A nanobody against a DUF721 domain, substitution by substitution

Our target was a DUF721 domain-containing protein from Actinomycetota, and the sequence used may be just one domain of it.

Here is the target: MSRRAPRPLTAALDSLTAGLAPPGLIAEVQRVWRDAVGAEVARVASPVSERDGTVTVVCESATWAQELELLGPTLAEALNARLRTARVRGLRCRVQR

The site was almost entirely helical, drawing on the target's Asp35 to Val41 and on a longer stretch from Thr63 to Arg82. It mixed hydrophobic residues, such as Leu70 and Leu71, with charged ones, such as Glu67.

And here is the starting binder, a nanobody of 123 residues: QVQLVESGGGLVQAGGSLRLSCAASGSLSRVVLMGWYRQAPGKERELVAAIASDGGTKYADSVKGRFTISRDNAKNTVYLQMNSLKPEDTAVYYCNFKDIDDGPTSSTLYSYWGKGTPVTVSS

The predicted pose of the binder on its target:
Amino acid sequence: MSRRAPRPLTAALDSLTAGLAPPGLIAEVQRVWRDAVGAEVARVASPVSERDGTVTVVCESATWAQELELLGPTLAEALNARLRTARVRGLRCRVQR
Amino acid sequence: QVQLVESGGGLVQAGGSLRLSCAASGSLSRVVLMGWYRQAPGKERELVAAIASDGGTKYADSVKGRFTISRDNAKNTVYLQMNSLKPEDTAVYYCNFKDIDDGPTSSTLYSYWGKGTPVTVSS
């Protein structure tokens, strides 16, 4: 767990399975997130899950969630440009509790 | 350096109208979002309206149907038409532009704020 102050417990499971199976889409999105959206956005918003190409992002504030949803197509394009396969269809944003 | 200049604020009676403008100067790469925010004394800054480069819009519930956001991309200018103004609309109004600068390995999103233009709606 050495590299995961902001990471969930699931990162320990990732280390057990490294190199055995291809990473899922959410793991790839998390890997490219900061480069795709920039450091400012990455500090206040984190991708936490994916279903059917829709990435769920948790944001620090309602304002960021509103803005990121409106930027959804732009951010999806930026993510897909950095992924091996372009599988992100959109973003769904929630405010962190 | 990028500077945003708001204009069009002032004092107006309830039921009246104002049109806010915000023009950007300086070098922008790819403006993806333009928005208007407001802050009343003692309150947090809130989103009033935003418009994305693809034309998508979002409005606060309290202004929906009364305010209209629009843009002129050739002039890097965003407008807010404020109709049927209420005393509750009294605040300092700020514009914000979000600009994406694409690098060879990473993109950077920059957020630029205007200095604000006060709007006072009297009874």

Both chains are numbered sequentially, with no antibody numbering scheme. All structures were computer models, and their effects on binding were predicted rather than measured.

At the outset, the binder's Val32 in CDR1 lay against the target's Leu71, and its neighbor Leu33 against the target's Glu67, Leu70 and Leu71. That glutamate also took a hydrogen bond from the binder's framework Tyr37 and a salt bridge from its CDR3 Lys98. CDR2 rested on the target's Gln66 and Leu70, while the far part of CDR3 reached the target's Asp35, Val41 and Arg82. Each variant was built on the current lead, initially this design, and compared with it.

We begin in CDR3 with Ser107Gln/Leu109Tyr, whose predicted effect on binding was unfavorable. The binder's Ser107 had made a backbone-to-backbone hydrogen bond with the target's Asp35 and another hydrogen bond to Arg82, while its Leu109 met the target's Val41. The variant could not be placed reliably on the target. Larger side chains may have crowded this stretch, though neither substitution can be blamed alone.

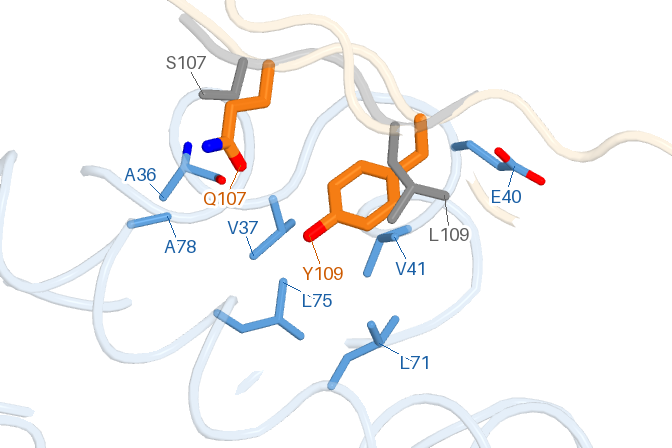
Ser107Gln/Leu109Tyr near the target's Ala36, Val37, Val41 and Leu75, with old side chains in gray, new ones in orange and target residues in blue. Throughout, dashed lines are the polar contacts of just the one model drawn; the text goes by what most predictions agree on, which may be fewer bonds.

Adding Thr105Trp/Ser106Tyr to the same loop was expected to make binding weaker. The binder's Thr105 had only grazed the target's Asp35 and Arg82, and its Ser106 had rested on Asp35. Again the model gave no dependable arrangement, perhaps because a pair of aromatic rings was too much for this charged edge.

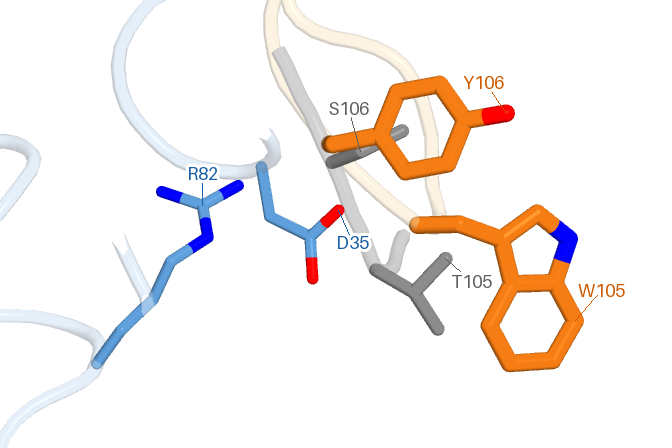
Thr105Trp/Ser106Tyr beside the target's Asp35 and Arg82.

The Lys98Asp/Ser107Arg variant, also in CDR3, was predicted to bind far worse. It put a negative charge where the binder's lysine had paired with the target's Glu67, and a positive one where its serine had bonded to the target's Arg82. Either could plausibly cause repulsion, but the placement was too uncertain to show it.

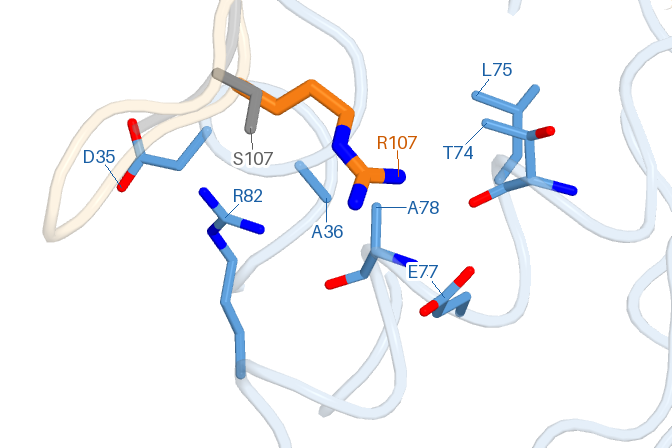
Ser107Arg, with the variant laid onto the earlier design's pose, near the target's Asp35, Ala36, Ala78 and Arg82.

Once Arg30Tyr was introduced into CDR1, the modelled interaction weakened. The arginine had merely brushed the target's Thr74, and the tyrosine found no lasting partner. So faint a contact hardly explains the decline, though losing a positive charge near an acidic surface might.

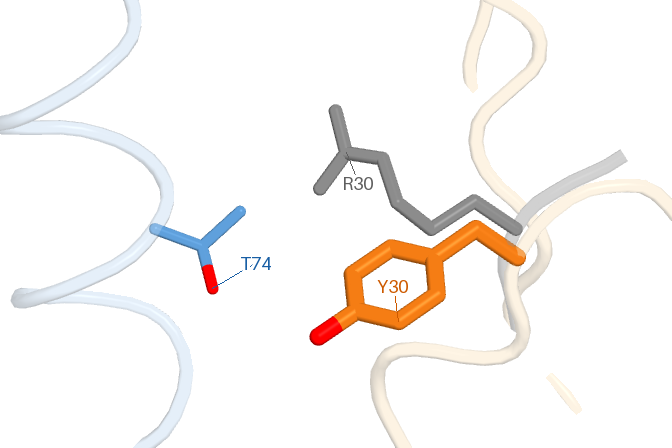
Arg30Tyr near the target's Thr74.

For Ser106Thr, back in CDR3, the computed effect was about neutral. Threonine kept the serine's contact with the target's Asp35 and added a hydrogen bond to it. An exposed hydrogen bond competes with water, which may be why it bought so little. The starting design remained the current lead.

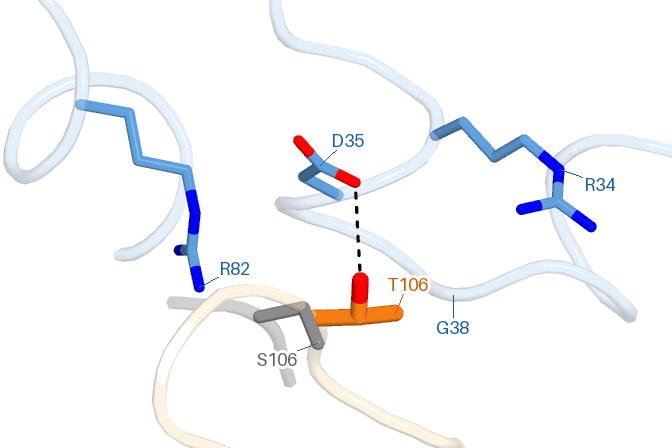
Ser106Thr with the target's Arg34, Asp35, Gly38 and Arg82.

With Ala52His/Ser106Asn, spanning CDR2 and CDR3, binding was expected to be weaker. Where the alanine had sat against the target's Leu70, the histidine hydrogen-bonded to Thr74. Position 106 left the target's Asp35 and only skimmed Arg82. The binder's Ile100 picked up the target's Thr74, but its Leu33 lost the target's Glu67, its Ser107 lost the backbone bond to Asp35, and its Leu109 lost Val41. The new contacts apparently did not repay that disruption.

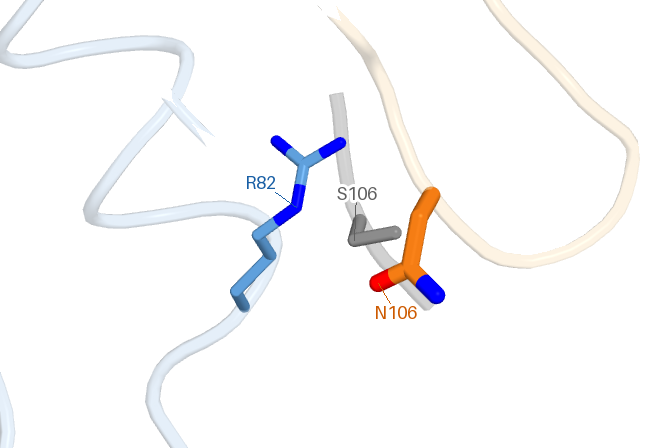
Ser106Asn near the target's Arg82, with the old binder laid onto the new pose.

The Ser29Phe variant, in CDR1, was predicted to bind better, and it became the current lead. Neither serine nor phenylalanine made steady contact with the target. The visible gain lay over in CDR3, where the binder's Ser107 formed a hydrogen bond to the backbone of the target's Ala36. Perhaps the ring altered how the loops settled, but the contacts did not reveal how.

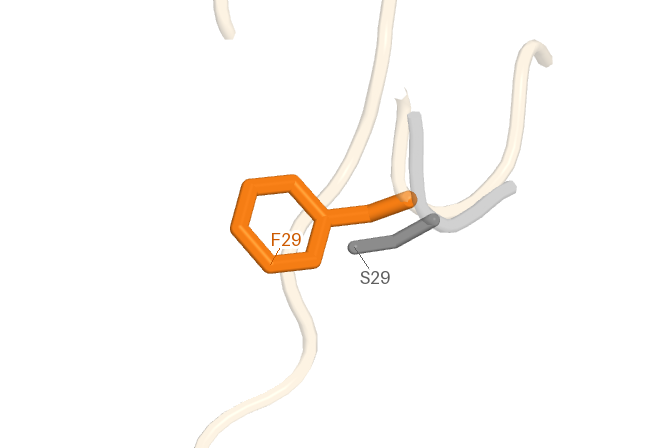
Ser29Phe, with no target residue close enough to be drawn.

When Ser53Asp/Asp102Val went into CDR2 and CDR3, the computed interaction strengthened, and this pair was carried forward too. Position 53 only grazed the target's Thr74 before and after, and position 102 had no steady partner either way. Around them, however, the binder's Arg30 gained a salt bridge to the target's Glu77, its Ile100 settled against the target's Thr74, and its Gly103 backbone bonded to the target's Arg82. The benefit therefore looked indirect, and we cannot divide it between the substitutions.

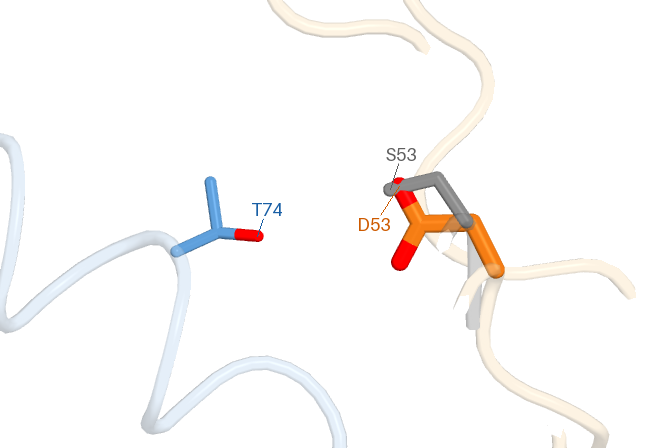
Ser53Asp beside the target's Thr74.

Arg30Leu, in CDR1, had a strongly unfavorable predicted effect. In the current lead, this arginine hydrogen-bonded to the target's Thr74 as well as pairing with Glu77. Leucine could do neither and made no stable contact. The binder's Leu109 gained the target's Trp64, but its Leu33 lost the target's Leu71 and its Ile100 lost Thr74. Together with the tyrosine result, this suggested a need for a long, positively charged side chain.

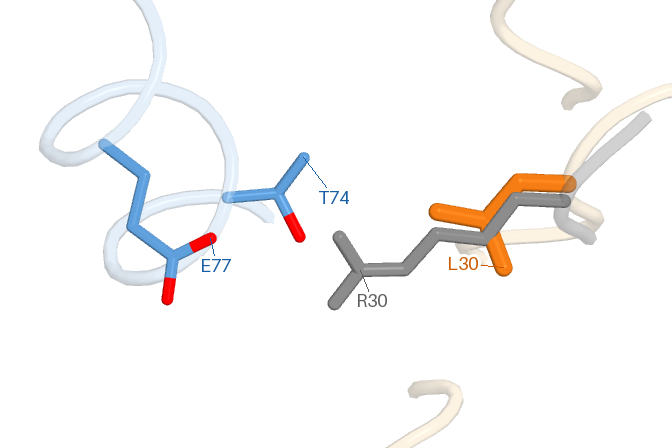
Arg30Leu with the target's Thr74 and Glu77.

Putting Lys58Ile into CDR2 was expected to make binding much weaker. The lysine lay along the target's Gln66 and Leu70, and by now also formed a salt bridge with Glu69. Isoleucine preserved the packing without the bridge, pointing to the charged tip as an important part of this side chain.

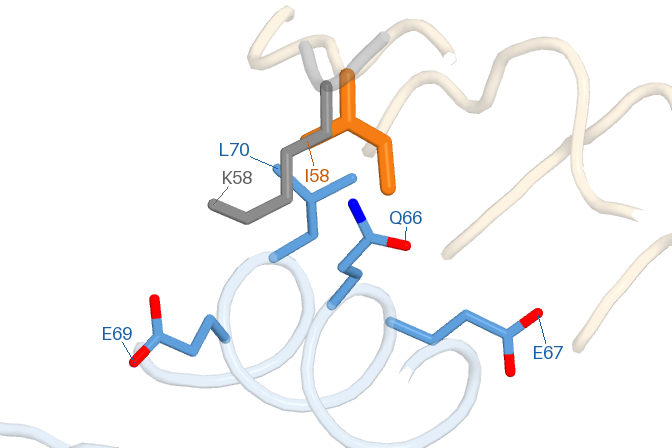
Lys58Ile among the target's Gln66, Glu67, Glu69 and Leu70.

The Ala50Phe variant, also in CDR2, bound worse in the prediction. Alanine had scarcely reached the target's Leu70, whereas phenylalanine made full contact with it. The contacts alone do not explain the result, though the ring may have been awkward to accommodate around an already well-covered leucine.

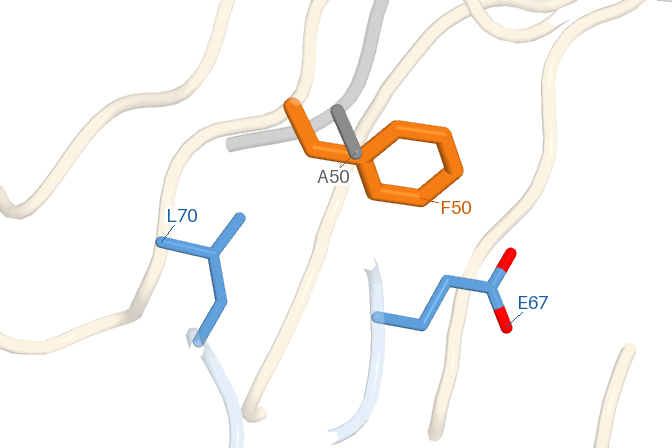
Ala50Phe beside the target's Glu67 and Leu70.

After Lys58Ala, the modelled interaction weakened. This short CDR2 side chain still touched the target's Leu70 but gave up both Gln66 and the salt bridge to Glu69. Losing the charge was again a likely cause, although the contacts leave it unclear why alanine cost less than isoleucine.

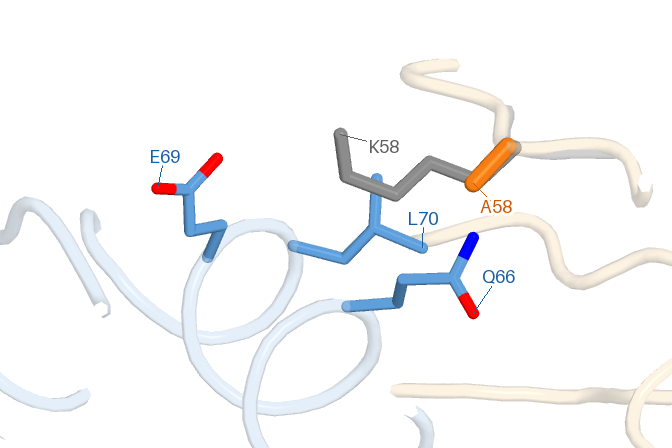
Lys58Ala with the target's Gln66, Glu69 and Leu70.

For Leu109Phe in CDR3, the computed effect was strongly unfavorable. Leucine had met the target's Val41, and phenylalanine extended that contact to Val37, Leu71 and Leu75. Meanwhile the binder's Ile100 lost the target's Thr74. The ring may have wedged in at the expense of the rest of the loop, a reminder that touching more hydrophobic surface need not mean fitting better.

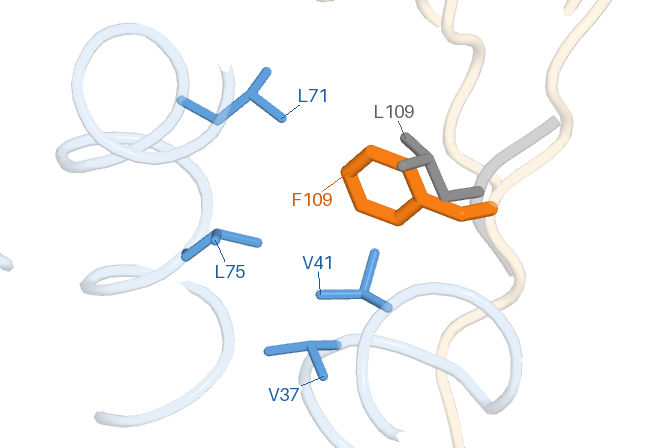
Leu109Phe among the target's Val37, Val41, Leu71 and Leu75.

Adding Lys98Met to CDR3 was predicted to make binding far weaker. The lysine had lain against the target's Trp64 and Glu67 while forming its salt bridge to the latter. Methionine offers similar length without charge, and this variant could not be positioned with confidence. Like the earlier pair containing aspartate here, it suggested that the salt bridge anchored the interface.

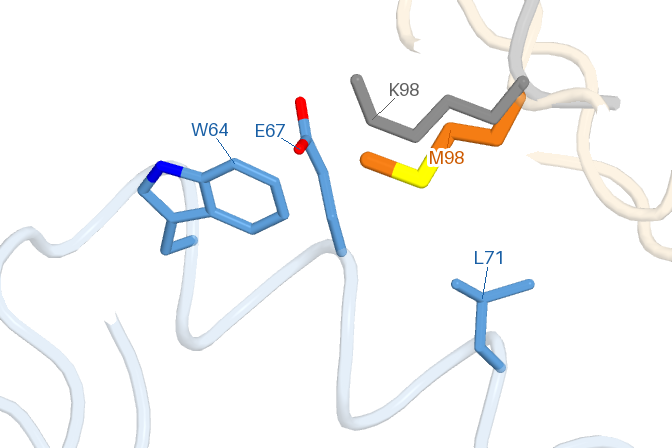
Lys98Met with the target's Trp64, Glu67 and Leu71.

The Lys58Met/Thr105Glu variant, changing CDR2 and CDR3, was expected to bind far worse. Methionine kept the packing with the target's Gln66 and Leu70 but lost the bridge to Glu69. Glutamate, like the threonine before it, stayed at the fringe of the target's Asp35 and Arg82. This fitted the other results at position 58, though the glutamate may have contributed.

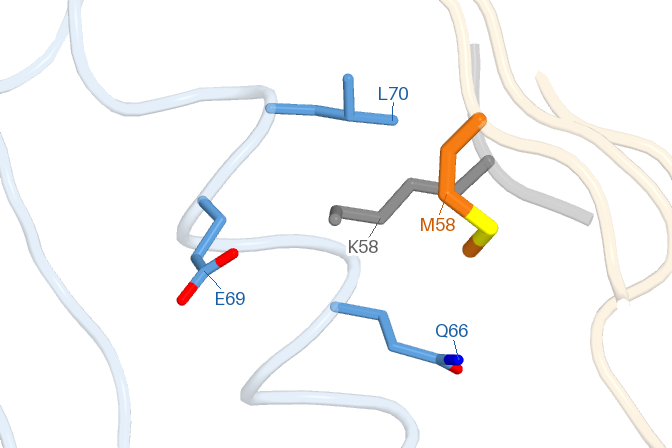
Lys58Met with the target's Gln66, Glu69 and Leu70.

Once Val32Tyr/Leu33Ala entered CDR1, the predicted interaction weakened sharply. The valine had covered the target's Leu71 and Thr74, and the leucine its Glu67, Leu70 and Leu71. No trustworthy binding arrangement emerged. Enlarging one side chain while shrinking the other probably spoiled a close hydrophobic fit, but their effects were not separated.

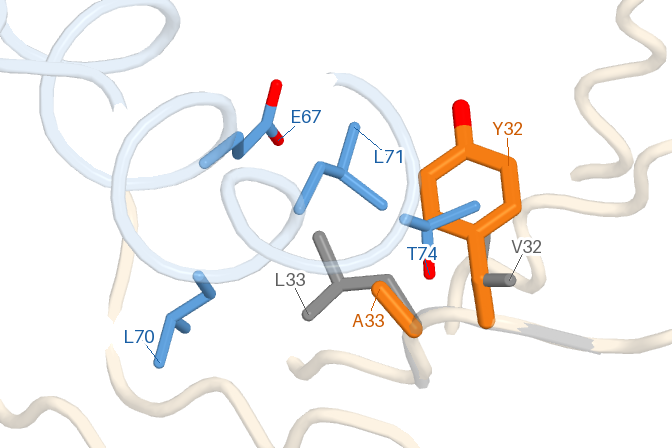
Val32Tyr/Leu33Ala, with the variant laid onto the earlier design's pose, near the target's Glu67, Leu70, Leu71 and Thr74.

Ile100Phe, in CDR3, had a favorable computed effect and gave us a new current lead. Isoleucine had rested on the target's Thr74, and phenylalanine kept that contact while reaching Val37, Leu75 and Ala78. The backbone of the binder's Thr105 also gained a hydrogen bond to the target's Arg82. From this position, a ring seemingly had room to fill the hydrophobic space between helices.

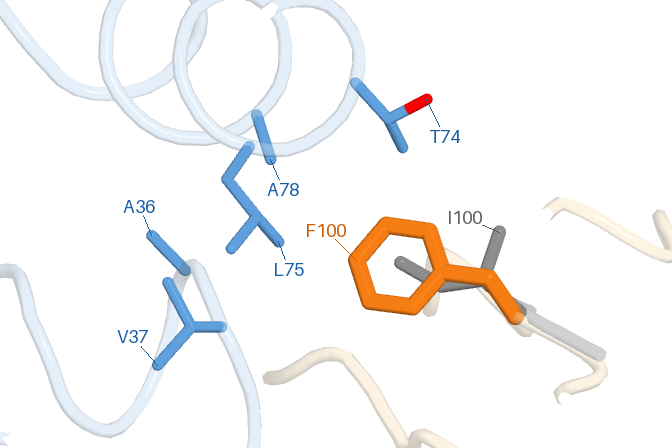
Ile100Phe among the target's Ala36, Val37, Thr74, Leu75 and Ala78.

With Ser106Val in CDR3, binding was expected to be little different, so the current lead stood. Valine lay against the target's Asp35 as serine had, though the binder's Phe100 lost the target's Leu75. Taken with the threonine result, this suggested that a small side chain sufficed here, with or without a hydroxyl.

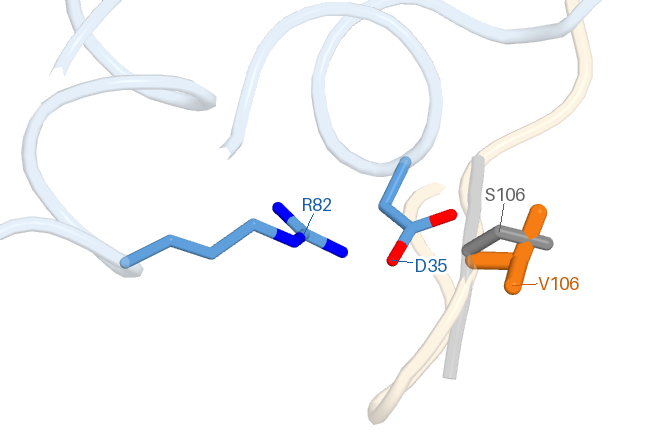
Ser106Val beside the target's Asp35 and Arg82.

The best design overall thus carried Ser29Phe/Ser53Asp/Ile100Phe/Asp102Val. It was predicted to bind far better than the start, and its interface was modelled with confidence.

Here is its sequence: QVQLVESGGGLVQAGGSLRLSCAASGSLFRVVLMGWYRQAPGKERELVAAIADDGGTKYADSVKGRFTISRDNAKNTVYLQMNSLKPEDTAVYYCNFKDFDVGPTSSTLYSYWGKGTPVTVSS

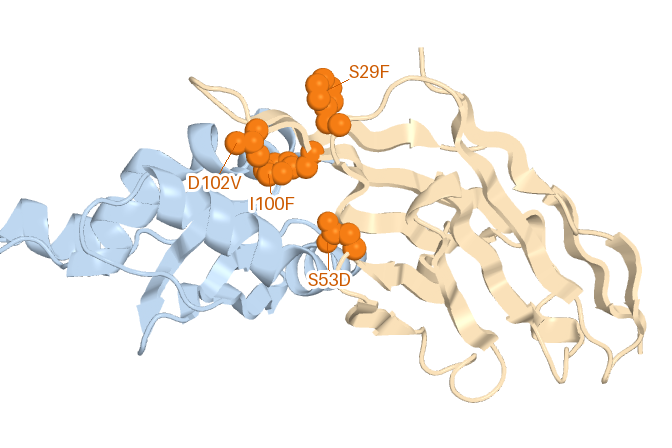
The whole final complex, with the target in pale blue, the binder in pale orange and side chains that differ from the start as orange spheres.

So what did this target want? The predictions favored positive charges facing its glutamates: the binder's Arg30 toward Glu77, Lys58 toward Glu69, and Lys98 toward Glu67, which also held the binder's Tyr37. They favored keeping the binder's aliphatic Val32 and Leu33 over the target's Leu70 and Leu71, with an aromatic ring at position 100 reaching the target's Val37, Thr74, Leu75 and Ala78. Further along CDR3, they favored the binder's Leu109 against the target's Val41, a small residue at 106, and retaining Ser107 with its bonds to the backbone of the target's Asp35 and Ala36. The binder's Phe29 and its Asp53/Val102 pair were favored too, apparently indirectly.

What the predictions discouraged was removing any of those positive charges, putting phenylalanine at binder position 50 or 109, and, less certainly because the substitutions came in pairs, adding bulk at 105 to 107. On this surface, they favored extra contact only where it seemed to fit alongside the contacts already there.